# Mutating a nanobody against a cyclic nucleotide-binding domain protein

The target is a cyclic nucleotide-binding domain-containing protein from Actinomycetota.

Target sequence: MADSFFSMFTPAEIAKISAAGTRVTLPEGWAPIGERTAADKAYIILSGEVSVRQHGQEIARLGEGDIMGEAALVRRSLRTASIVALTPLELIHFTDAAIERLSIEMPSFHDALEAVARERFPSEPGDQ

Starting nanobody, numbered sequentially along the chain: EVQLVESGGGLVQAGGSLRLSCVASGITDELFVMAWYRQPPGNERDWVATIFGGVKFYADSVKGRFTVSRDNAKNTLYLQMNSLEPEDTATYYCWDGDSNIWGQGTLVTVSS

Co-folded model of the target and the binder:
Amino acid sequence: MADSFFSMFTPAEIAKISAAGTRVTLPEGWAPIGERTAADKAYIILSGEVSVRQHGQEIARLGEGDIMGEAALVRRSLRTASIVALTPLELIHFTDAAIERLSIEMPSFHDALEAVARERFPSEPGDQ
Amino acid sequence: EVQLVESGGGLVQAGGSLRLSCVASGITDELFVMAWYRQPPGNERDWVATIFGGVKFYADSVKGRFTVSRDNAKNTLYLQMNSLEPEDTATYYCWDGDSNIWGQGTLVTVSS
Repeated sequence: MADSFFSMFTPAEIAKISAAGTRVTLPEGWAPIGERTAADKAYIILSGEVSVRQHGQEIARLGEGDIMGEAALVRRSLRTASIVALTPLELIHFTDAAIERLSIEMPSFHDALEAVARERFPSEPGDQ
Repeated sequence: EVQLVESGGGLVQAGGSLRLSCVASGITDELFVMAWYRQPPGNERDWVATIFGGVKFYADSVKGRFTVSRDNAKNTLYLQMNSLEPEDTATYYCWDGDSNIWGQGTLVTVSS
């Protein structure tokens, strides 16, 4: 059974992951990730809730402790869904470069990203 | 420089409750990742709980009994400990992940 993304990490690892990103806030109704856009960032939700949508239809909700935007980065593909804030959000924003650096320095981080992406989008390996 | 001072420890009977506080001072950057650890007598230091923004994590041994929280206006981290057991006897330490600074600890003794 999968817990939050961060249940796989020690506090020291969480601090390193946090330091690699930038804290940002977004208002309710904003869309930090758009369907069919280039994979260049990911976010971790610190506070609030988002709606995950395909073609305007809500297919899931994510909340505190969840990572988003990870599938496109792991698979180096376009975004498979858009994400819209349902509440005001506190997030950590990670650039593509930050994710790459973390994955090199902390192999467990890369493994965790792949696990989440596989769980949320259980398509065949290599599929878009 | 960041300094952390824990308080609220003491002697309590099994089944009782205590609330620990950790007051941070000397802050030059925002405190973001903080944690509680504990060191039982004669043993190694164990992780207890982490707060990361609004996100909270707990060791299996304390889930459902302990709650970590933070009051940013007071630069204070809390640990509410309920349903205490003798196995919770330890010195409790506050840790700031951003600066890697530890507090001096506060002793909790749970008698049977």

All structures and binding outcomes here are computed predictions, and none has been measured experimentally.

## Step 1: F52L

The CDR2 mutation F52L ranks worse than the starting design. The binder's Phe52 lies against a largely hydrophobic target patch of Phe6, Ile14, Ser18, Leu46 and Ile92. With leucine no reliable pose emerges, so greasiness alone seems insufficient here.

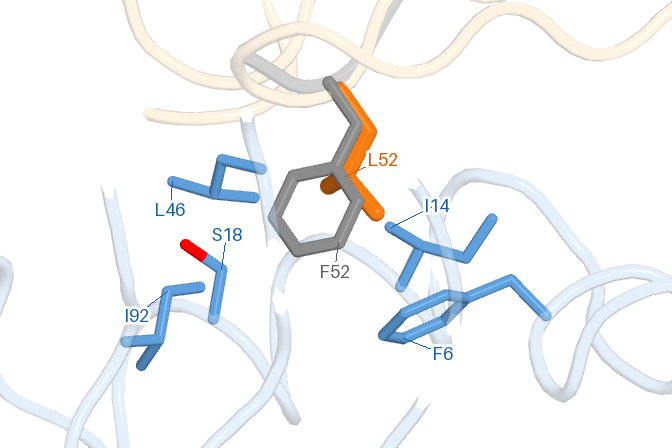
F52L overlaid on the earlier pose near target Phe6, Ile14 and Leu46, with the old side chain gray, the new one orange and target residues blue. Dashes in these pictures mark polar contacts in a single prediction; the description keeps to bonds found in a majority of the models.

## Step 2: V33L

V33L, in CDR1, is predicted to boost binding and becomes the running best. Like valine, leucine touches Ile14 and Ala15 on a target helix, and its longer reach may give a closer fit. Elsewhere, the binder's Phe32 loses target Ser18, and its Trp95 loses target Ala12.

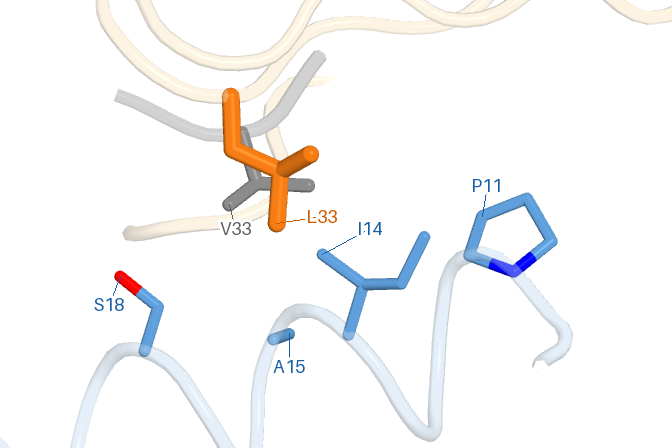
V33L beside target Ile14 and Ala15.

## Step 3: F32D

F32D, also in CDR1, ranks far lower than the running best. The binder's Phe32 rests against target Arg23 and Leu46. Aspartate could in principle pair with the arginine, but the pose becomes uncertain, suggesting that nonpolar coverage matters more than a complementary charge.

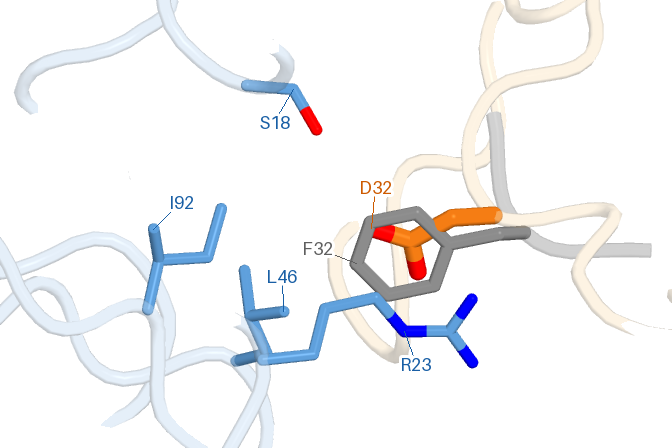
F32D overlaid on the earlier pose near target Arg23 and Leu46.

## Step 4: V55F

The calculation strongly disfavors V55F in CDR2. The binder's Val55 nestles against target Leu46, Glu64 and Gly65. Phenylalanine yields no dependable placement, perhaps because its rigid ring is too bulky for this site.

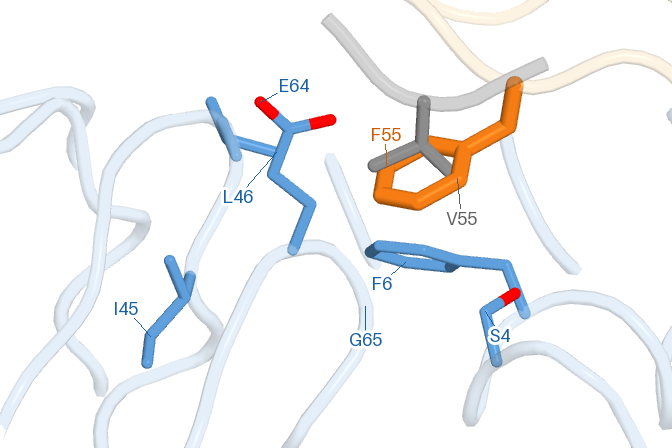
V55F near target Leu46, Glu64 and Gly65.

## Step 5: F32Q

F32Q ranks worse, so the binder keeps Phe32. Glutamine is neutral, yet it too leaves the pose unsettled. As with aspartate, the likely cost is the loss of a broad nonpolar face against target Leu46 and the stem of Arg23.

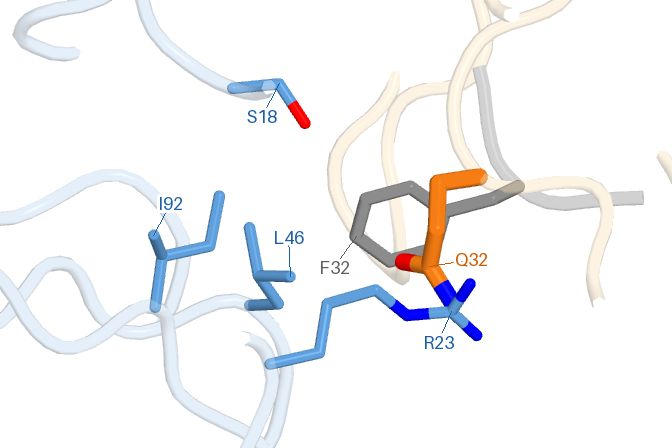
F32Q overlaid on the earlier pose near target Arg23 and Leu46.

## Step 6: G54L

G54L, in CDR2, is computed to be highly unfavorable. The binder's Gly54 forms a main-chain hydrogen bond with the backbone of target Leu46. The leucine variant cannot be placed reliably, and a large side chain may obstruct such a close approach.

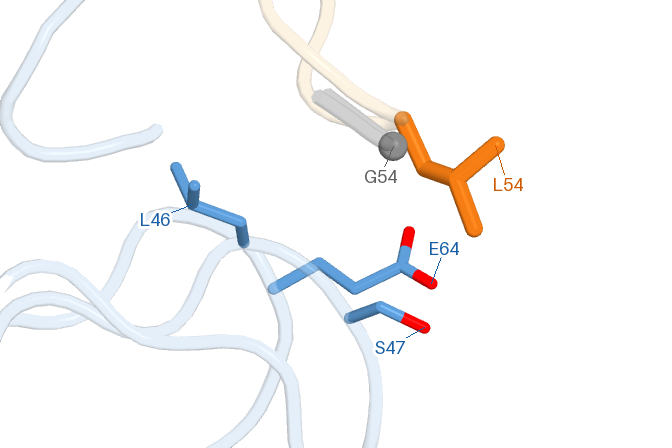
G54L beside target Leu46, Ser47 and Glu64.

## Step 7: V55I

V55I ranks higher and is carried forward. Isoleucine keeps target Leu46 and Glu64 and reaches Phe6, while the Gly65 contact drops out of this model. The binder's Phe57 also gains target Ser7. One extra carbon plausibly extends the hydrophobic contact while preserving valine's branching next to the backbone.

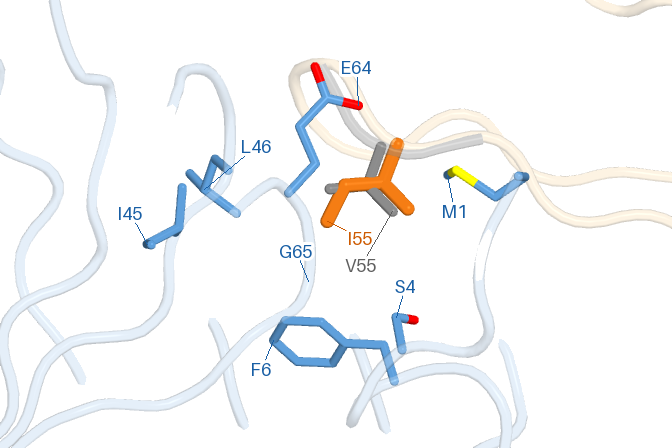
V55I among target Phe6, Leu46, Glu64 and Gly65.

## Step 8: D29G and F57L

Together, D29G in CDR1 and F57L in CDR2 are favored by the calculation, and both enter the running best. Binder position 29 has no persistent target contact before or after. Phe57 touches target Phe6, Ser7 and Ile14, whereas Leu57 retains only Phe6. These contacts do not explain the gain, and neither mutation can be credited alone.

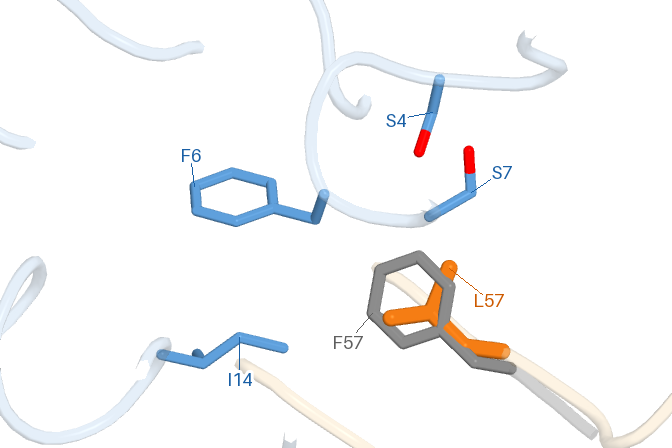
F57L near target Phe6, Ser7 and Ile14.

## Step 9: W95I

W95I, in CDR3, is predicted to diminish binding sharply. In the running best, the binder's Trp95 covers target Pro11 and again meets Ala12. Isoleucine gives no trustworthy pose. Proline rings often stack well against aromatic faces, which an aliphatic side chain cannot supply.

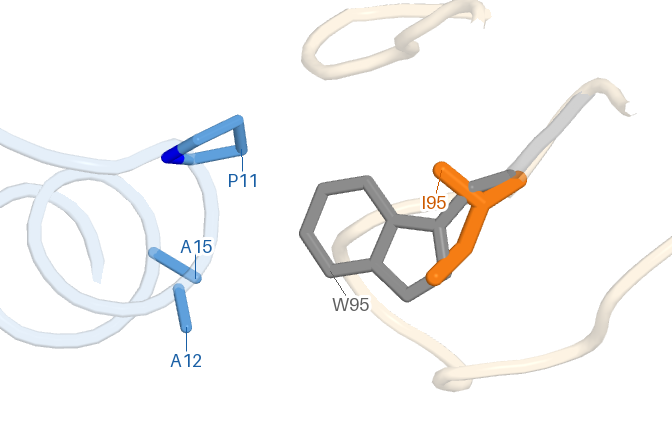
W95I overlaid on the earlier pose near target Pro11 and Ala12.

## Step 10: G97Y

The CDR3 mutation G97Y ranks much worse. The binder's Gly97 only grazes target Ala15, while tyrosine makes fuller contact with it. The added contact does not account for the decline, though the loop may need glycine's flexibility or small size.

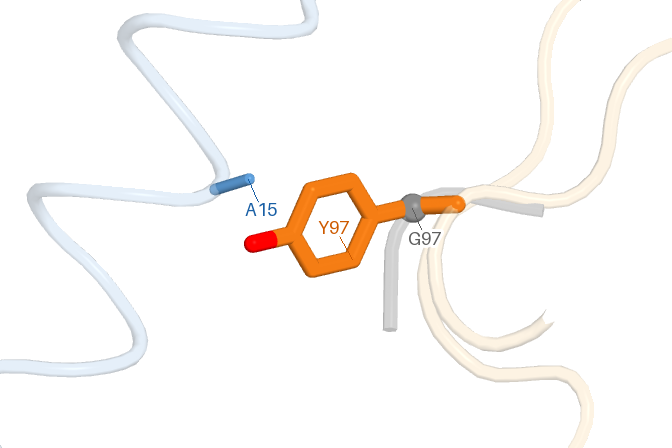
G97Y beside target Ala15.

## Step 11: F32R and L33G

Combining F32R with L33G is heavily disfavored. The binder's Phe32 meets target Arg23 and Leu46, and its Leu33 meets Ile14 and Ala15. The variant, whose pose is uncertain, puts a positive charge near Arg23 and removes a side chain from the helix contact. Either change could be responsible.

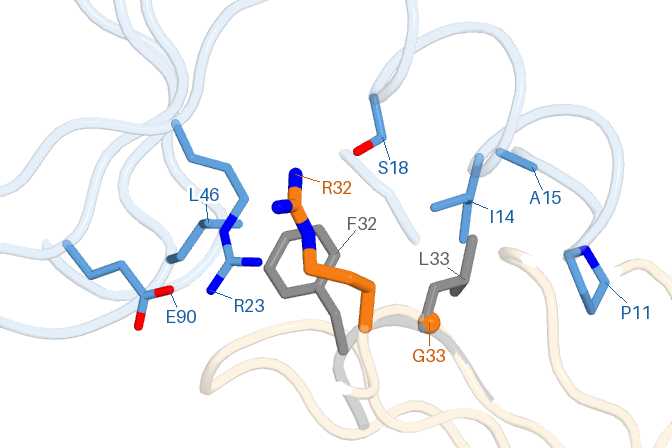
F32R and L33G overlaid on the earlier pose near target Ile14, Ala15, Arg23 and Leu46.

## Step 12: G54S and K56T

With G54S and K56T in CDR2, the ranking is about the same, and neither is kept. Like glycine, Ser54 hydrogen-bonds to the backbone of target Leu46, and it adds a bond to Glu64. Binder position 56 has no lasting contact either way, while Leu57 gains target Ser7. A small polar residue appears to fit at 54, but the pair brings no net benefit.

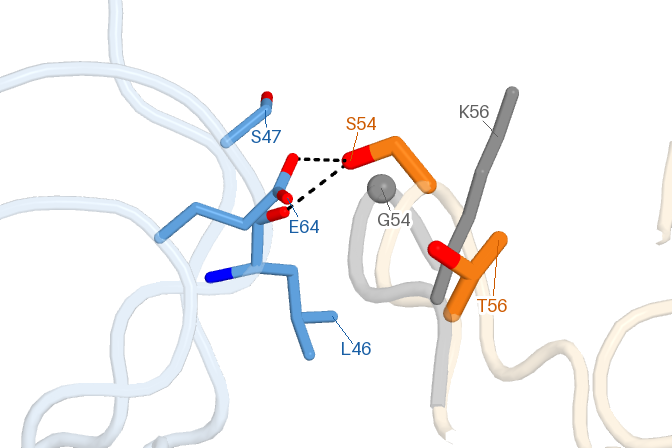
G54S and K56T near target Leu46, Ser47 and Glu64.

## Step 13: A35Y and I55M

A35Y in CDR1, paired with I55M, ranks far lower. Beforehand, the binder's Ala35 touches target Pro11, and its Ile55 touches Phe6, Leu46, Glu64 and Gly65. Afterward no pose is well defined. Tyrosine may crowd the proline, or flexible methionine may fit less snugly, but the effects cannot be separated.

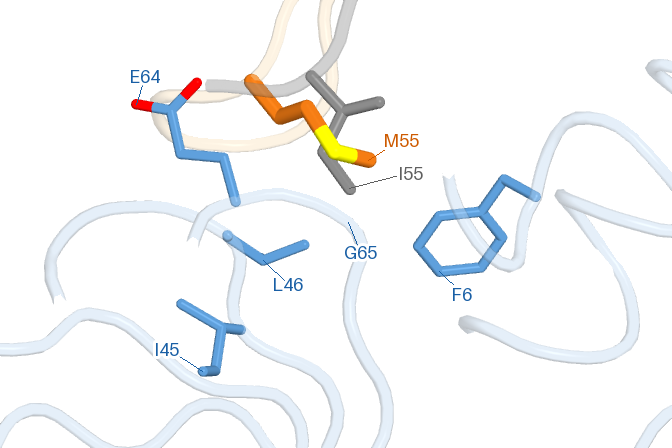
I55M near target Phe6, Leu46, Glu64 and Gly65.

## Step 14: L33T

L33T leaves predicted binding essentially unchanged, and leucine stays. Threonine keeps target Ala15 but loses Ile14. The binder's Phe32 gains target Ser18 and Ile92, while its Phe52 gives up both, along with Leu46. This rearrangement may offset the smaller side chain, so position 33 seems not to require leucine.

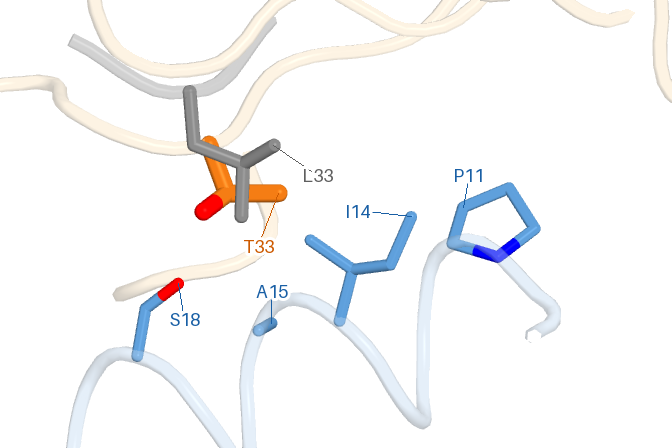
L33T beside target Ile14, Ala15 and Ser18.

## Step 15: L33I and I55S

L33I and I55S together are computed to be very unfavorable. The binder's Leu33 lies against target Ile14 and Ala15, and its Ile55 against Phe6, Leu46, Glu64 and Gly65. The variant has no convincing pose. Serine strips away much nonpolar surface, making it the likelier cause, although neither mutation is tested alone.

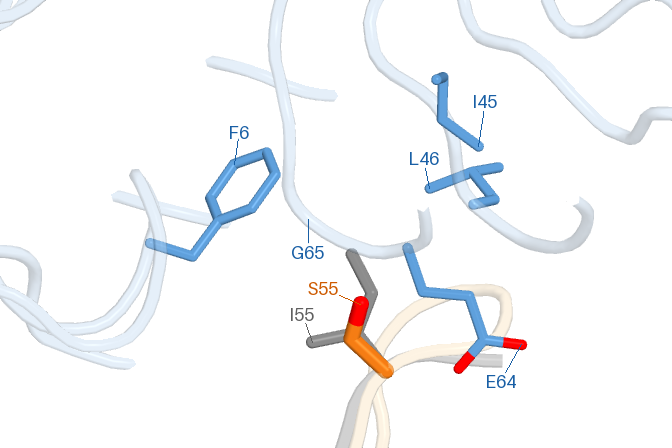
I55S overlaid on the earlier pose near target Phe6, Leu46, Glu64 and Gly65.

## Step 16: F52I

F52I ranks better and joins the running best. Isoleucine keeps target Phe6 but releases Ile14, Ser18, Leu46 and Ile92. The binder's Leu57 gains target Ser7, while the salt bridge from binder Glu30 to target Arg23 and the backbone bond from binder Gly54 to target Leu46 both disappear.

The contacts do not explain this improvement. Isoleucine's branching may suit the site better than leucine's, but F52L is tested only in the starting design, so the neighbors differ too.

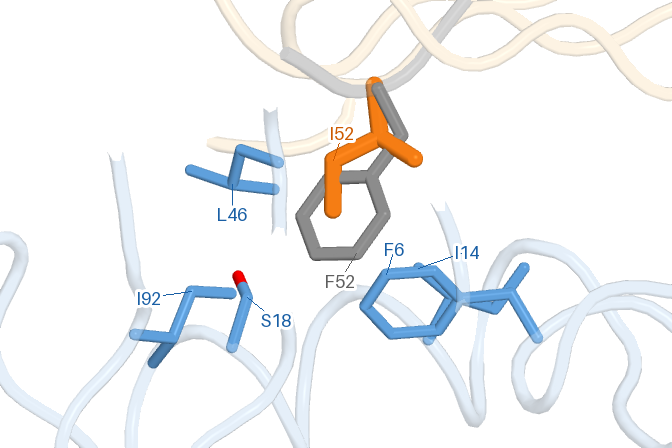
F52I near target Phe6, Ile14, Ser18, Leu46 and Ile92.

## Step 17: W95Y

The calculation strongly disfavors W95Y. Tyrosine touches target Pro11 just as tryptophan does, and the binder's Ile52 even gains target Ile14. The contacts give no clear cause, but tryptophan's larger double ring may cover the proline more fully.

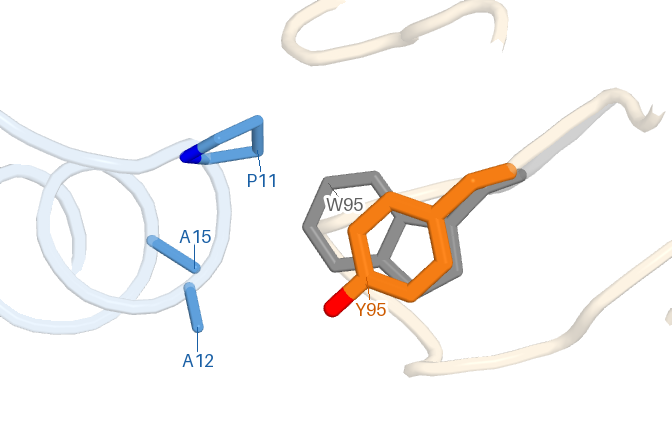
W95Y beside target Pro11, Ala12 and Ala15.

## Step 18: I55K

I55K ranks far worse. Lysine might pair with target Glu64, yet no stable placement is predicted. It probably cannot reproduce isoleucine's compact fit against target Phe6, Leu46 and Gly65, and burying its charge would be costly.

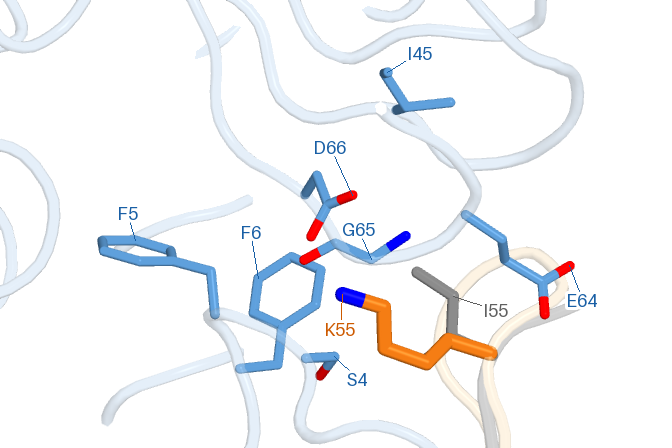
I55K overlaid on the earlier pose near target Phe6, Glu64 and Gly65.

## Step 19: W95A

W95A is predicted to diminish binding greatly. Alanine removes the binder's ring from target Pro11, and the pose becomes doubtful. Together with the isoleucine and tyrosine variants, this suggests that the site needs both tryptophan's size and its flat face.

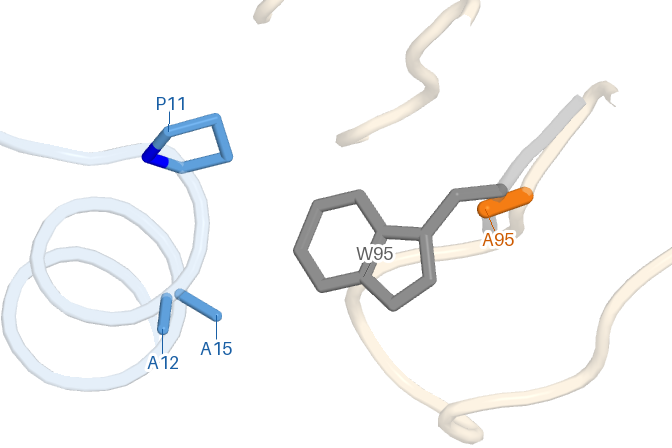
W95A near target Pro11, Ala12 and Ala15.

## The final design

The overall best is the design from step 16, carrying D29G, V33L, F52I, V55I and F57L. It ranks far higher than the start, and its interface is predicted with confidence.

Final sequence: EVQLVESGGGLVQAGGSLRLSCVASGITGELFLMAWYRQPPGNERDWVATIIGGIKLYADSVKGRFTVSRDNAKNTLYLQMNSLEPEDTATYYCWDGDSNIWGQGTLVTVSS

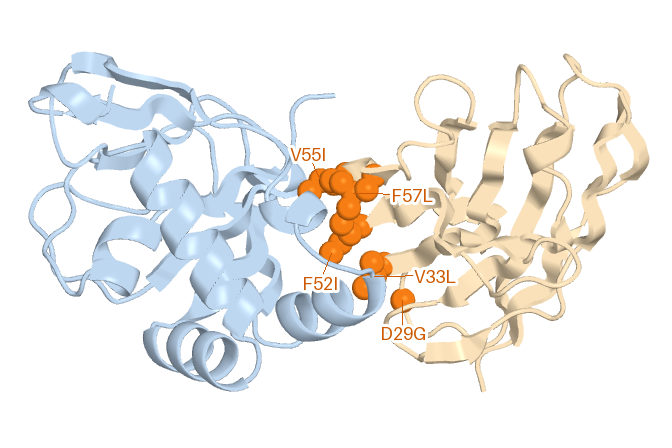
The final complex, with the target pale blue, the binder pale orange and side chains that differ from the start as orange spheres.

## What this target wants from a binder

The predictions favor a mostly nonpolar interface with closely fitted side chains. Target Pro11 is met by aromatic binder residues: Trp95 and the framework's Tyr37 and Trp47. Of these only Trp95 is varied, and every replacement ranks far lower.

Around target Phe6, the calculation favors branched aliphatic residues: Ile52, Ile55 and Leu57, the last tested only alongside D29G. Ile55 also reaches target Leu46, Glu64 and Gly65. In CDR1, phenylalanine is preferred at 32, against target Arg23 and Leu46. Leucine at 33 suits target Ile14 and Ala15, although threonine does about as well.

The predictions argue against polar replacements at binder position 32, a ring or a positive charge at 55, and bulky substitutes for the glycines at 54 and 97. Extra contacts and opportunities for charge pairing do not by themselves raise the ranking, and shape appears to matter more.